# Reading a Two-Helix Minibinder, Residue by Residue

The target is a polyketide cyclase / dehydrase and lipid transport protein from *Halomonas aquamarina*; the sequence shown may be one domain of it.

Target sequence: MNVTRSPNNTRWYLHHRSPQRFNPLQQLSFSEQEGKWRAEGTEPLFLLEGQLPLPGWNMLEVASEQDVTGVVASLTLESVHRSVTVDLPLRVGKVTKRLVYVPFGVKRLTYSPMSVEGTFSLQHFRFVWLTPTFAHNRLLQRLANMHEHYRDLPLPEVMQSLKQQAASSQARPEVAADCA

Starting design, a 66-residue minibinder: MSEEEREERREEIKRYIKSLKEFLRSLIKFLKNAKAFGDKKFVKFLKQQIKEVIEPIEELKEMLKE

Computed backbone of the complex, before any changes:
């Protein structure tokens, strides 16, 4: 397990991190009979223990089998400055993936698996660290896909079009002279 | 804990601020475009995304003052 490794190999090995333990804080019990968790109210909450995800953009991957459909889970990231909560609409029978910004200074993660009573089995939960360039390009492509004018265009074409439109709007004589 | 580790972290933070600022400029281009098309719902969404990028930038700048 503990072996000497190069910085590049260590970086790729550390590209993903998973909690070591899901510690139930409230409205959660484990059913030994079913081998599943039970949310016993509308505010079930886990404390995620173990190795924290690397700061910066991460792809959060979650797979959960649930007896209730249309579930929205949430992740709360606490740092020295503030708490941020990210909603995770869970996909039935698939891995849910969400880009999450992990603040530099994160110290505590809590996870709410659902906002209703029900049973669930957590099958996959990990953070995959992403370079800022990759993450930002993926976010920009998602934004382009939400817009009818850009939905079917590759990102380089979208950004070129936005650059031309922005330059045309901002190329007023007095504004152009002010932009040093 | 070490001075070398502190300096490496500071440099990484500076690079991350630069990357976030570049992303913010791209979001602003999307916002201007959304306003030009009159897509009020998308404008509101983009304004929230911009706020969510500005906050990390400000937090990282504050960490550099330590």
């Amino acid at each position: 397990m503990n072996v000497t490794r190069s910085p590049n190999n260590t970086r790729w090995y550390l590209h993903h991190r998973s909690p070591q333990r899901f510690n139930p804080l409230q409205q959660l019990s484990f059913s030994e009979q079913e081998g599943k968790w039970r949310a016993e109210g509308t505010e079930p909450l886990f404390l995620l223990e173990g190795q924290l995800p690397l700061p910066g953009w991460n792809m959060l991957e979650v797979a959960s089998e649930q007896d209730v459909t249309g579930v929205v889970a949430s992740l709360t990231l606490e740092s020295v400055h503030r708490s941020v909560t990210v909603d995770l609409p869970l996909r039935v029978g698939k891995v849910t993936k969400r880009l999450v910004y992990v603040p530099f200074g994160v110290k505590r993660l809590t996870y709410s698996p659902m906002s209703v009573e029900g049973t669930f089995s957590l099958q996959h939960f990990r953070f995959v660290w992403l370079t800022p360039t990759f993450a930002h390009n993926r976010l920009l492509q998602r934004l382009a896909n939400m817009h009818e004018h850009y939905r079917d265009l590759p990102l380089p074409e979208v950004m070129q079009s936005l650059k031309q439109q922005a330059a045309s709007s901002q190329a007023r004589p007095e504004v152009a002279a002010d932009c040093a | 804990m070490s001075e070398e580790e502190r300096e490496e972290r500071r440099e990484e933070i500076k690079r991350y601020i630069k990357s976030l600022k570049e992303f913010l400029r791209s979001l602003i281009k999307f916002l201007k475009n959304a306003k030009a098309f009159g897509d009020k719902k998308f404008v509101k969404f983009l304004k929230q995304q911009i706020k969510e990028v500005i906050e990390p930038i400000e937090e990282l700048k504050e960490m550099l003052k330590e």

Structures and outcomes alike were computed here; no binding was measured in an assay.

## Around the target's Tyr101 and Phe104

Round 1 combined Y16H/L60N. Tyr16, on the binder's first helix, lay against the target's Gly56, Trp57, Tyr101, Phe104 and Pro132, and its side chain hydrogen-bonded to the backbone of Trp57. Leu60, on the second helix, lay against the target's Phe104.

Predicted affinity rose, and both substitutions were carried into the current lead. His16 made fewer contacts than the tyrosine had, keeping Phe104 and gaining a hydrogen bond to the target's Tyr101. Asn60 hydrogen-bonded to Tyr101 as well, and to the backbone of Phe104. A plausible reading is that two polar side chains suited the hydroxyl of Tyr101 better than the greasier pair did. The round does not separate their contributions.

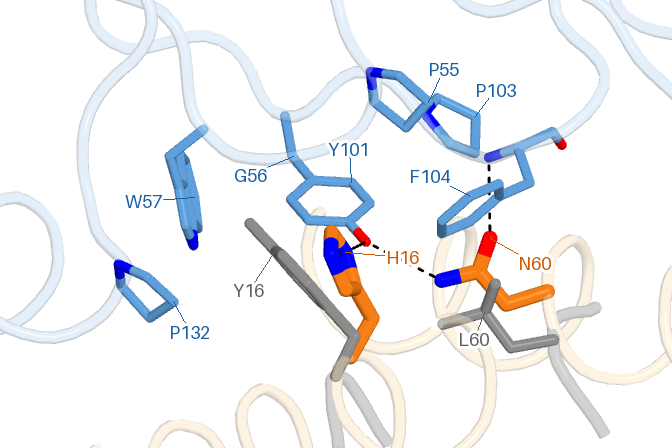
Close-up of Y16H/L60N, with the old side chains in gray, the new ones in orange and the target's Pro55, Gly56, Trp57, Tyr101, Pro103, Phe104 and Pro132 in blue. Dashes in these pictures mark polar contacts in a single prediction; the text goes by what most predictions agree on, which may be fewer bonds.

Round 2 tried S26K/M63N. Ser26, midway along the first helix, touched the target's Leu140. Met63, near the end of the second helix, covered the target's Phe104 and Gly105.

Predicted affinity was essentially unchanged, so the current lead stayed as it was. Lys26 still reached Leu140. Asn63 stayed against Phe104 and added a hydrogen bond to that residue's backbone, while contact with Gly105 disappeared. The new hydrogen bond may have made up for the smaller hydrophobic surface of asparagine.

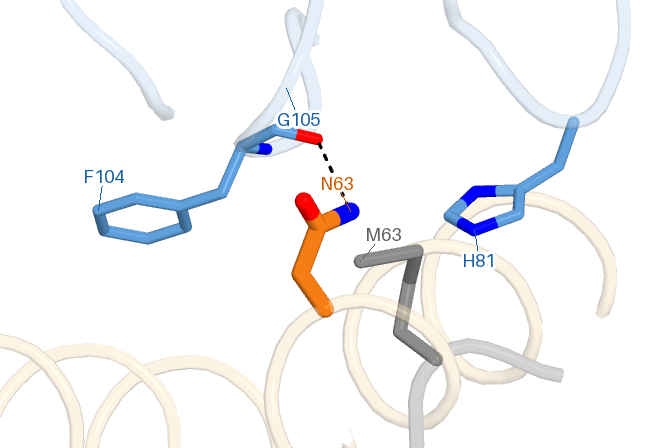
Close-up of M63N, with the target's His81, Phe104 and Gly105.

Round 3 made four changes, L20M/L27K/F37D/N60Q. On the first helix, Leu20 touched the target's Trp57 and Tyr101, Leu27 just grazed Leu143, and Phe37 lay against His147 and His149. On the second, Asn60 held its hydrogen bonds to Tyr101 and to the backbone of Phe104.

Predicted affinity fell far, and the four were dropped. The model did not settle on a trustworthy placement for this variant, so no new contacts can be read. One likely contributor is the loss of hydrophobic surface when Phe37 became a small, charged aspartate, but the round cannot assign blame among the four.

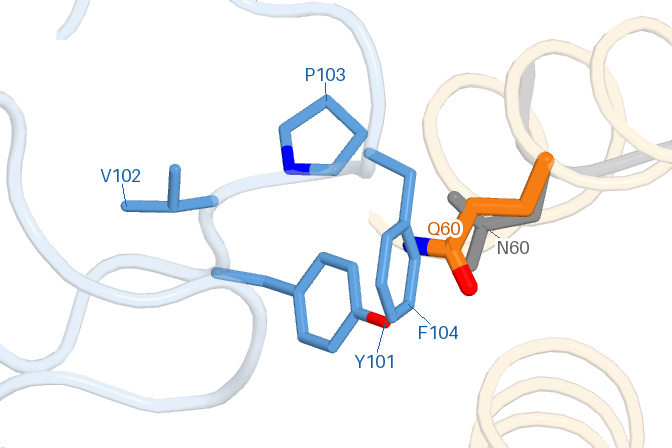
Close-up of N60Q, the variant laid onto the earlier design's pose, with the target's Tyr101, Val102, Pro103 and Phe104.

## The target's Leu162, Trp57 and His81

Round 4 tested K29P/E66A. Lys29, on the first helix, ran along the target's Leu162 and Ala166. Glu66, the binder's last residue, hydrogen-bonded to the target's His81.

Predicted affinity hardly moved, and the current lead was kept. Pro29 still met Leu162, though no longer Ala166, and Ala66 had no steady partner. Elsewhere, Asn33 lost a hydrogen bond to the target's Tyr150, and Phe37 lost His147 and His149. Proline is usually unwelcome within a helix, so the level result is a surprise that the contacts do not explain.

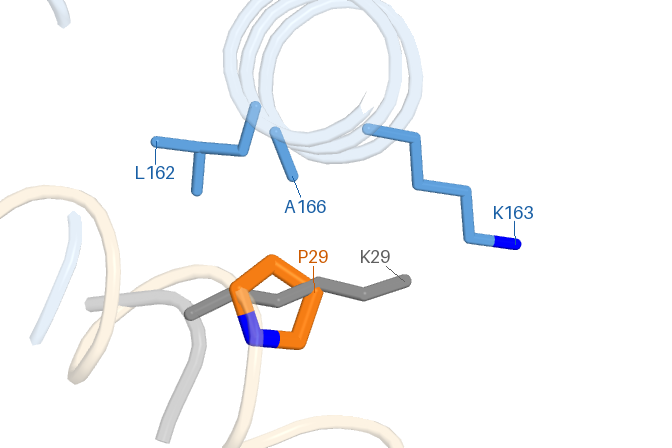
Close-up of K29P, with the target's Leu162, Lys163 and Ala166.

Round 5 paired F23S/E59P. Phe23, on the first helix, was surrounded by the target's Trp57, His136, Leu139 and Leu140. Glu59, on the second, hydrogen-bonded to the target's Ser79 and also lay against His81 and Pro103.

Predicted affinity dropped sharply, and neither substitution was kept. The pose could not be trusted, so the new contacts are unknown. Serine is too small and polar to replace the phenylalanine's hydrophobic surface, which probably hurt; how much E59P added cannot be told.

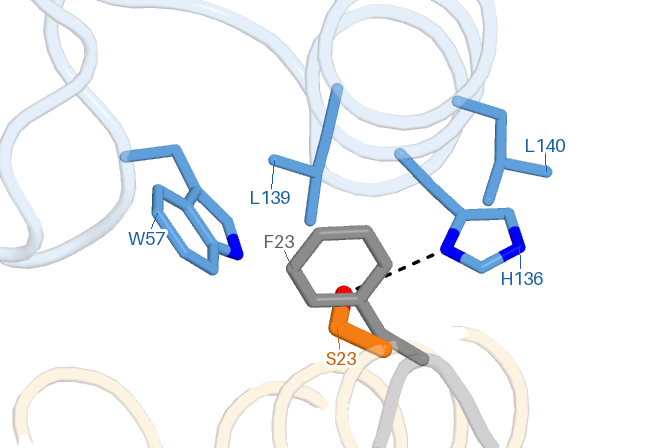
Close-up of F23S, with the target's Trp57, His136, Leu139 and Leu140.

Round 6 made two hydrophobic exchanges, I13V/P56L. Ile13, on the first helix, lay against the target's Phe104, and Pro56, on the second, against Tyr101.

Predicted affinity stayed level, and the current lead did not change. Val13 and Leu56 each kept the partner of the residue it replaced. Around them, Ser19 gained a hydrogen bond to the target's His136, Leu20 and Phe23 came away from Trp57, and Asn33 lost a hydrogen bond to His147. Swapping one hydrophobic side chain for another probably altered little at either position.

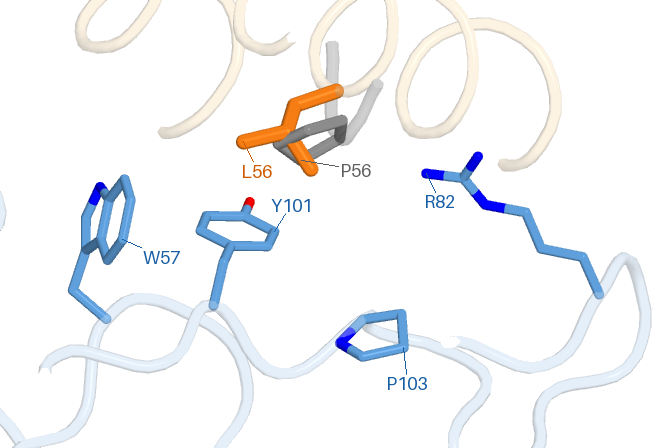
Close-up of P56L, with the target's Trp57, Arg82, Tyr101 and Pro103.

## From the target's His147 to Leu162

Round 7 combined N33F/F45Y/P56L/M63N. Asn33, on the first helix, hydrogen-bonded to the target's His147, Tyr150 and Gln165 and also lay against Leu162. Phe45, on the second helix, touched the target's Leu143 and Met146. Pro56 and Met63 had the partners already described, Tyr101 for the first, Phe104 and Gly105 for the second.

Predicted affinity rose, and all four entered the current lead. Phe33 gave up the asparagine's hydrogen bonds but lay against His147, His149, Tyr150, Leu162 and Gln165. Tyr45 kept both of its partners, Leu56 touched Trp57 as well as Tyr101, and Asn63 hydrogen-bonded to His81 while staying on Phe104. The broad aromatic surface at position 33 may have mattered most, since P56L and M63N had each appeared in a round with no clear change. F45Y was never tested apart from it, however, so the credit remains shared.

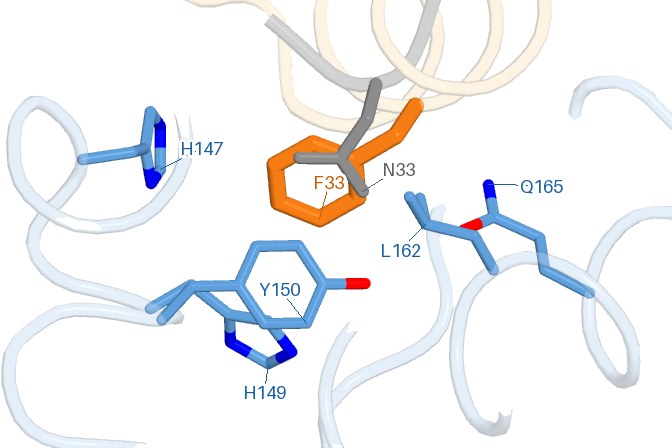
Close-up of N33F, with the target's His147, His149, Tyr150, Leu162 and Gln165.

Round 8 tried L20T/F33Y. Leu20 now touched the target's Tyr101, and Phe33 had the five partners just listed.

Predicted affinity fell by a large margin, and the current lead stood. Thr20 only brushed the target's His136. Tyr33 kept Leu162 but otherwise changed neighbors, meeting Lys163 and Ala166 in place of His147, His149, Tyr150 and Gln165. The added hydroxyl may have fitted poorly where the phenylalanine had been, though the smaller, more polar Thr20 could also have contributed.

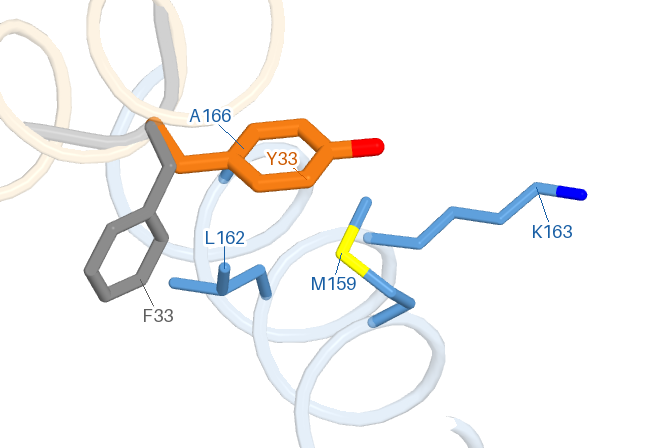
Close-up of F33Y, the old binder laid onto the new pose, with the target's Met159, Leu162, Lys163 and Ala166.

Round 9 changed E12Y/F23W/F37H/L56F. Glu12 lay against the target's Phe104, Phe23 against His136, Leu139 and Leu140, Phe37 against His147, and Leu56 against Trp57 and Tyr101.

Predicted affinity fell far again, and nothing was kept. Tyr12 held on to Phe104, and Trp23 actually gained neighbors, adding Trp57 and Leu143. His37, by contrast, had only a glancing touch on Gln165, and Phe56 traded Trp57 for Val84 and Pro103. Binder residues Ser26 and Phe30 both came away from the target's Leu140, and Asn63 lost its hydrogen bond to His81. The bulk of Trp23 may have disturbed its neighbors, but four changes together prevent a firm assignment. More contacts at one residue did not mean a better prediction overall.

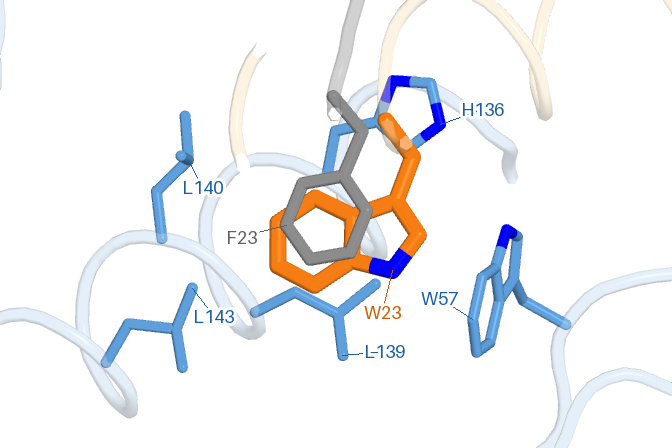
Close-up of F23W, with the target's Trp57, His136, Leu139, Leu140 and Leu143.

Round 10 introduced S19A/K29L, both on the first helix. Ser19 hydrogen-bonded to the target's His136, and Lys29 made only slight contact with Leu162.

Predicted affinity rose, and both joined the current lead. Ala19 lost the hydrogen bond and settled against the target's Pro132. Leu29 lay firmly against Leu162 and Lys163. A hydrophobic side chain beside Leu162 is a reasonable source of the gain, although S19A came with it and the two were not separated.

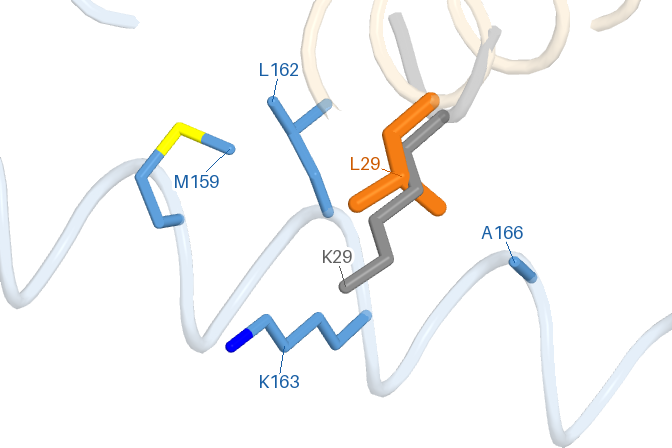
Close-up of K29L, with the target's Met159, Leu162, Lys163 and Ala166.

## The target's Pro132, Trp57 and Arg82

Round 11 tested E12K/A19F. Glu12 lay against the target's Phe104, and Ala19 against Pro132.

Predicted affinity was about the same, so the current lead remained. Lys12 and Phe19 each kept the single partner of the residue before it. The much larger phenylalanine found no additional target residue, which may be why its extra size brought no visible benefit.

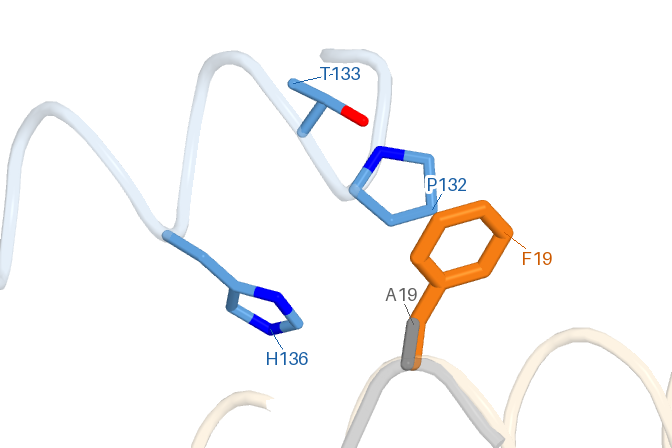
Close-up of A19F, with the target's Pro132, Thr133 and His136.

Round 12 tried D39K/L56I. Asp39, in the loop between the helices, hydrogen-bonded to the target's His147. Leu56 touched Trp57 and Tyr101.

There was no clear change in predicted affinity, and the current lead was retained. The whole binder shifted in the model. Lys39 now lay against Met146, and Ile56 kept Tyr101 but exchanged Trp57 for Pro103. Phe23 and Ser26 left Leu140, with Phe23 meeting Trp57 and Ala135 and Ser26 hydrogen-bonding to His136. With so much moving at once, the contacts do not show what balanced what.

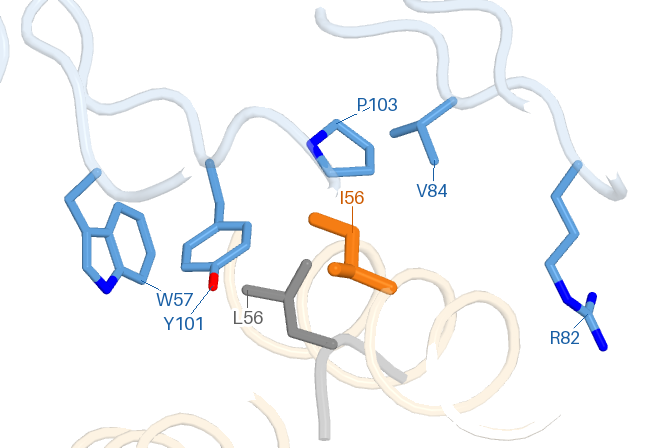
Close-up of L56I, with the target's Trp57, Arg82, Val84, Tyr101 and Pro103.

Round 13 combined H16S/E59R. His16 hydrogen-bonded to the target's Tyr101 and lay against Phe104. Glu59 hydrogen-bonded to Ser79, touched His81 and formed a salt bridge with Arg82.

Predicted affinity fell steeply, and the pair was discarded. No reliable placement emerged. Arginine at 59 would bring a positive charge toward the target's positive Arg82, a likely source of repulsion, but the loss of His16 came in the same round.

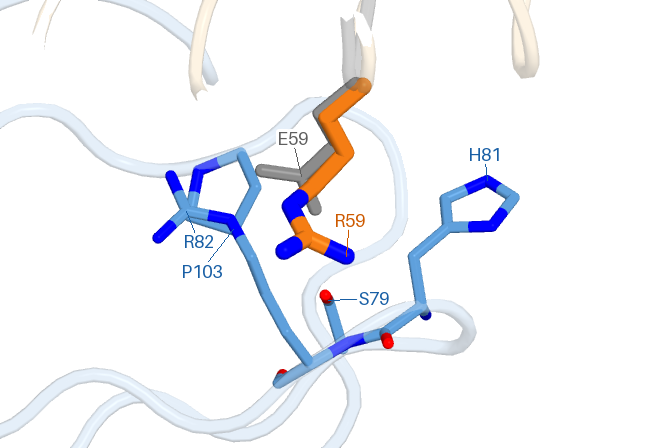
Close-up of E59R, the variant laid onto the earlier design's pose, with the target's Ser79, His81, Arg82 and Pro103.

## The target's Leu140 to Leu162, and Tyr101 again

Round 14 made four substitutions, F23Y/S26D/F30N/E62R. Phe23 lay against the target's His136, Leu139 and Leu140, and Ser26 against Leu140. Phe30, on the same helix, was set among Leu140, Leu143, Ala144, Val158 and Leu162. Glu62, on the second helix, touched His81.

Predicted affinity fell far, and the current lead stood. Again the model gave no dependable pose. Asn30 would place a polar side chain among five hydrophobic target residues, a probable cost, though not one this round isolates.

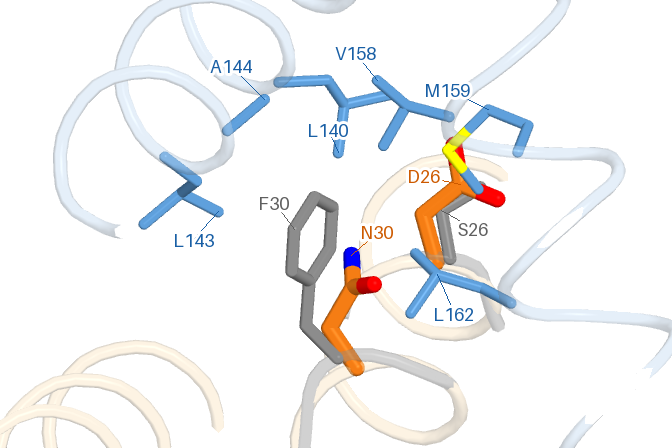
Close-up of F30N/S26D, the variant laid onto the earlier design's pose, with the target's Leu140, Leu143, Ala144, Val158, Met159 and Leu162.

Round 15 tested L20Q/K32N. Leu20 lay against the target's Tyr101 and His136, while Lys32 only grazed Ala166 and Gln170.

Predicted affinity was nearly unchanged, and the current lead was kept. Gln20 formed a hydrogen bond to Tyr101, and Asn32 lightly touched Gln165. His16 lost its own hydrogen bond to Tyr101, and Glu59 lost the one to Ser79. The new polar contact at position 20 may have offset what was given up.

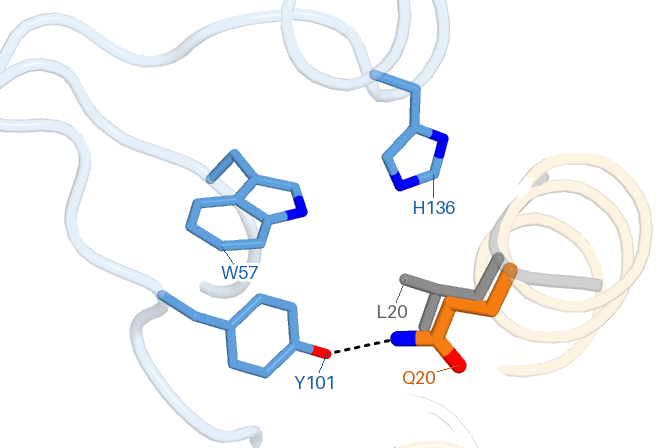
Close-up of L20Q, with the target's Trp57, Tyr101 and His136.

Round 16 paired F30L/F42I. Phe30 had the five hydrophobic partners listed above, and Phe42, at the start of the second helix, touched the target's Met146 and His147.

The predicted affinity fell by a wide margin, and the current lead was unchanged. Leu30 kept only Leu143 and Leu162, and Ile42 kept only Met146. Nearby, Phe33 lost His149, and Asn63 lost its hydrogen bond to His81. Both replacements were hydrophobic, so the smaller, non-aromatic side chains may simply have covered too little of the target.

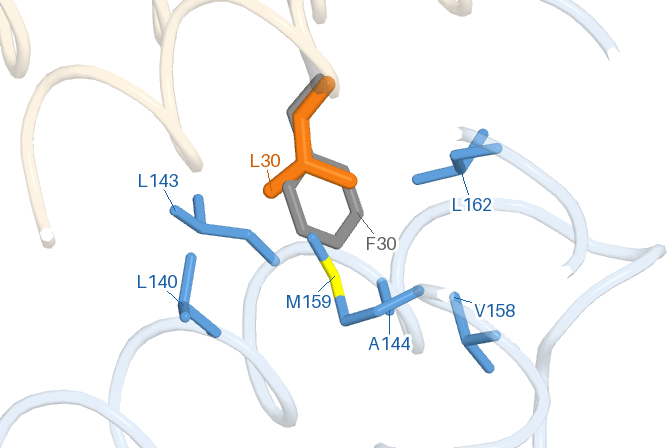
Close-up of F30L, with the target's Leu140, Leu143, Ala144, Val158, Met159 and Leu162.

Round 17 tried L20Q/E59D. Leu20 again began against Tyr101 and His136, and Glu59 with its hydrogen bond to Ser79, its contact with His81 and its salt bridge to Arg82.

Predicted affinity held steady, and neither substitution was adopted. Gln20 once more hydrogen-bonded to Tyr101, and His16 once more lost its bond there. Asp59 kept only the salt bridge to Arg82. Retaining the negative charge may have been enough to compensate for the shorter side chain.

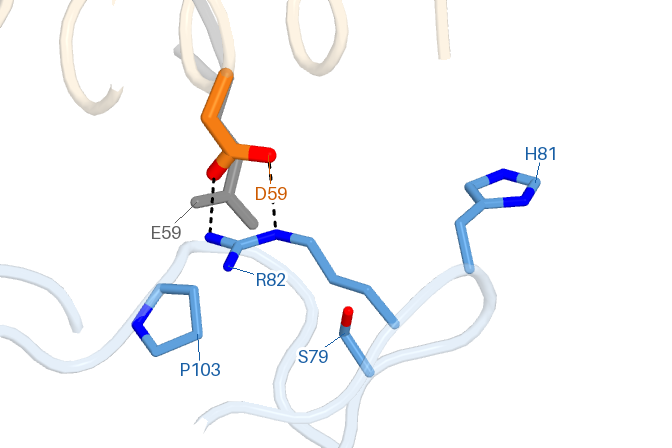
Close-up of E59D, with the target's Ser79, His81, Arg82 and Pro103.

Round 18 combined F30M/E55N. Phe30 began with its usual five partners; Glu55, on the second helix, made only slight contact with the target's Arg82.

Predicted affinity fell far, and the current lead stood. The binder shifted, and Met30 met His136, Leu139, Leu140 and Leu143, losing Ala144, Val158 and Leu162. Asn55 touched Arg82 as lightly as before, so the change at 30 is the likelier cause: methionine lacks the aromatic ring that had filled this place.

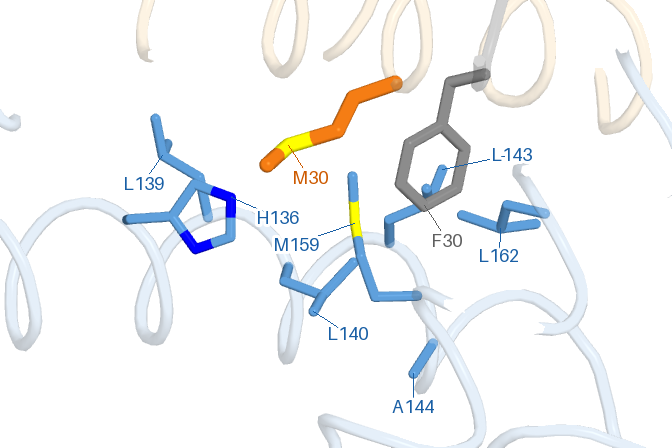
Close-up of F30M, with the target's His136, Leu139, Leu140, Leu143, Ala144, Met159 and Leu162.

The best design overall was therefore the lead set in round 10. It carries Y16H/S19A/K29L/N33F/F45Y/P56L/L60N/M63N, and its predicted affinity was far above that of the starting design.

Final design: MSEEEREERREEIKRHIKALKEFLRSLILFLKFAKAFGDKKFVKYLKQQIKEVIELIEENKENLKE

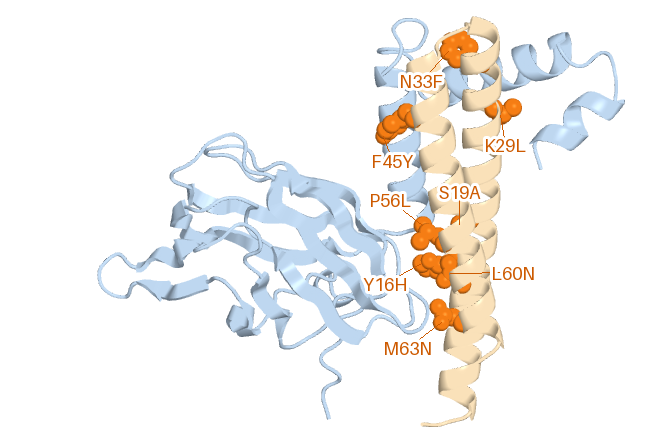
The whole final complex, with the target in pale blue, the binder in pale orange and the side chains that differ from the start as orange spheres.

## What this target wants from a binder

The predictions favor a first helix with an aromatic and hydrophobic face. Position 30 has the most consistent record: phenylalanine sat among the target's Leu140, Leu143, Ala144, Val158 and Leu162, and rounds with asparagine, leucine or methionine there all fell far. Phenylalanine is also favored at 23, where serine, tryptophan and tyrosine each appeared in a large fall, though always in company. At 33, phenylalanine came in with a gain and tyrosine with a large loss. Leucine at 29, beside the target's Leu162, is a reasonable choice. Phenylalanine looks prudent at 37 and 42 too, on thinner evidence.

Near the target's Tyr101, the predictions favor polar side chains that can hydrogen-bond: histidine at 16 and asparagine at 60. Position 20 accepted glutamine as readily as leucine. At 59, an acid facing the target's Arg82 is favored; aspartate served about as well as glutamate, while arginine and proline came with large falls. Position 56 accepted proline, leucine or isoleucine, whereas phenylalanine appeared only in a losing combination.

Several positions look forgiving, among them 12, 13, 19 and 39, where the swaps in level rounds made little difference. What to avoid, on these predictions, is polar or undersized side chains against the Leu140 to Leu162 surface, and positive charge facing Arg82. Many of these substitutions were tested together, so single changes at 23, 33, 37 and 59 would be the most informative next comparisons.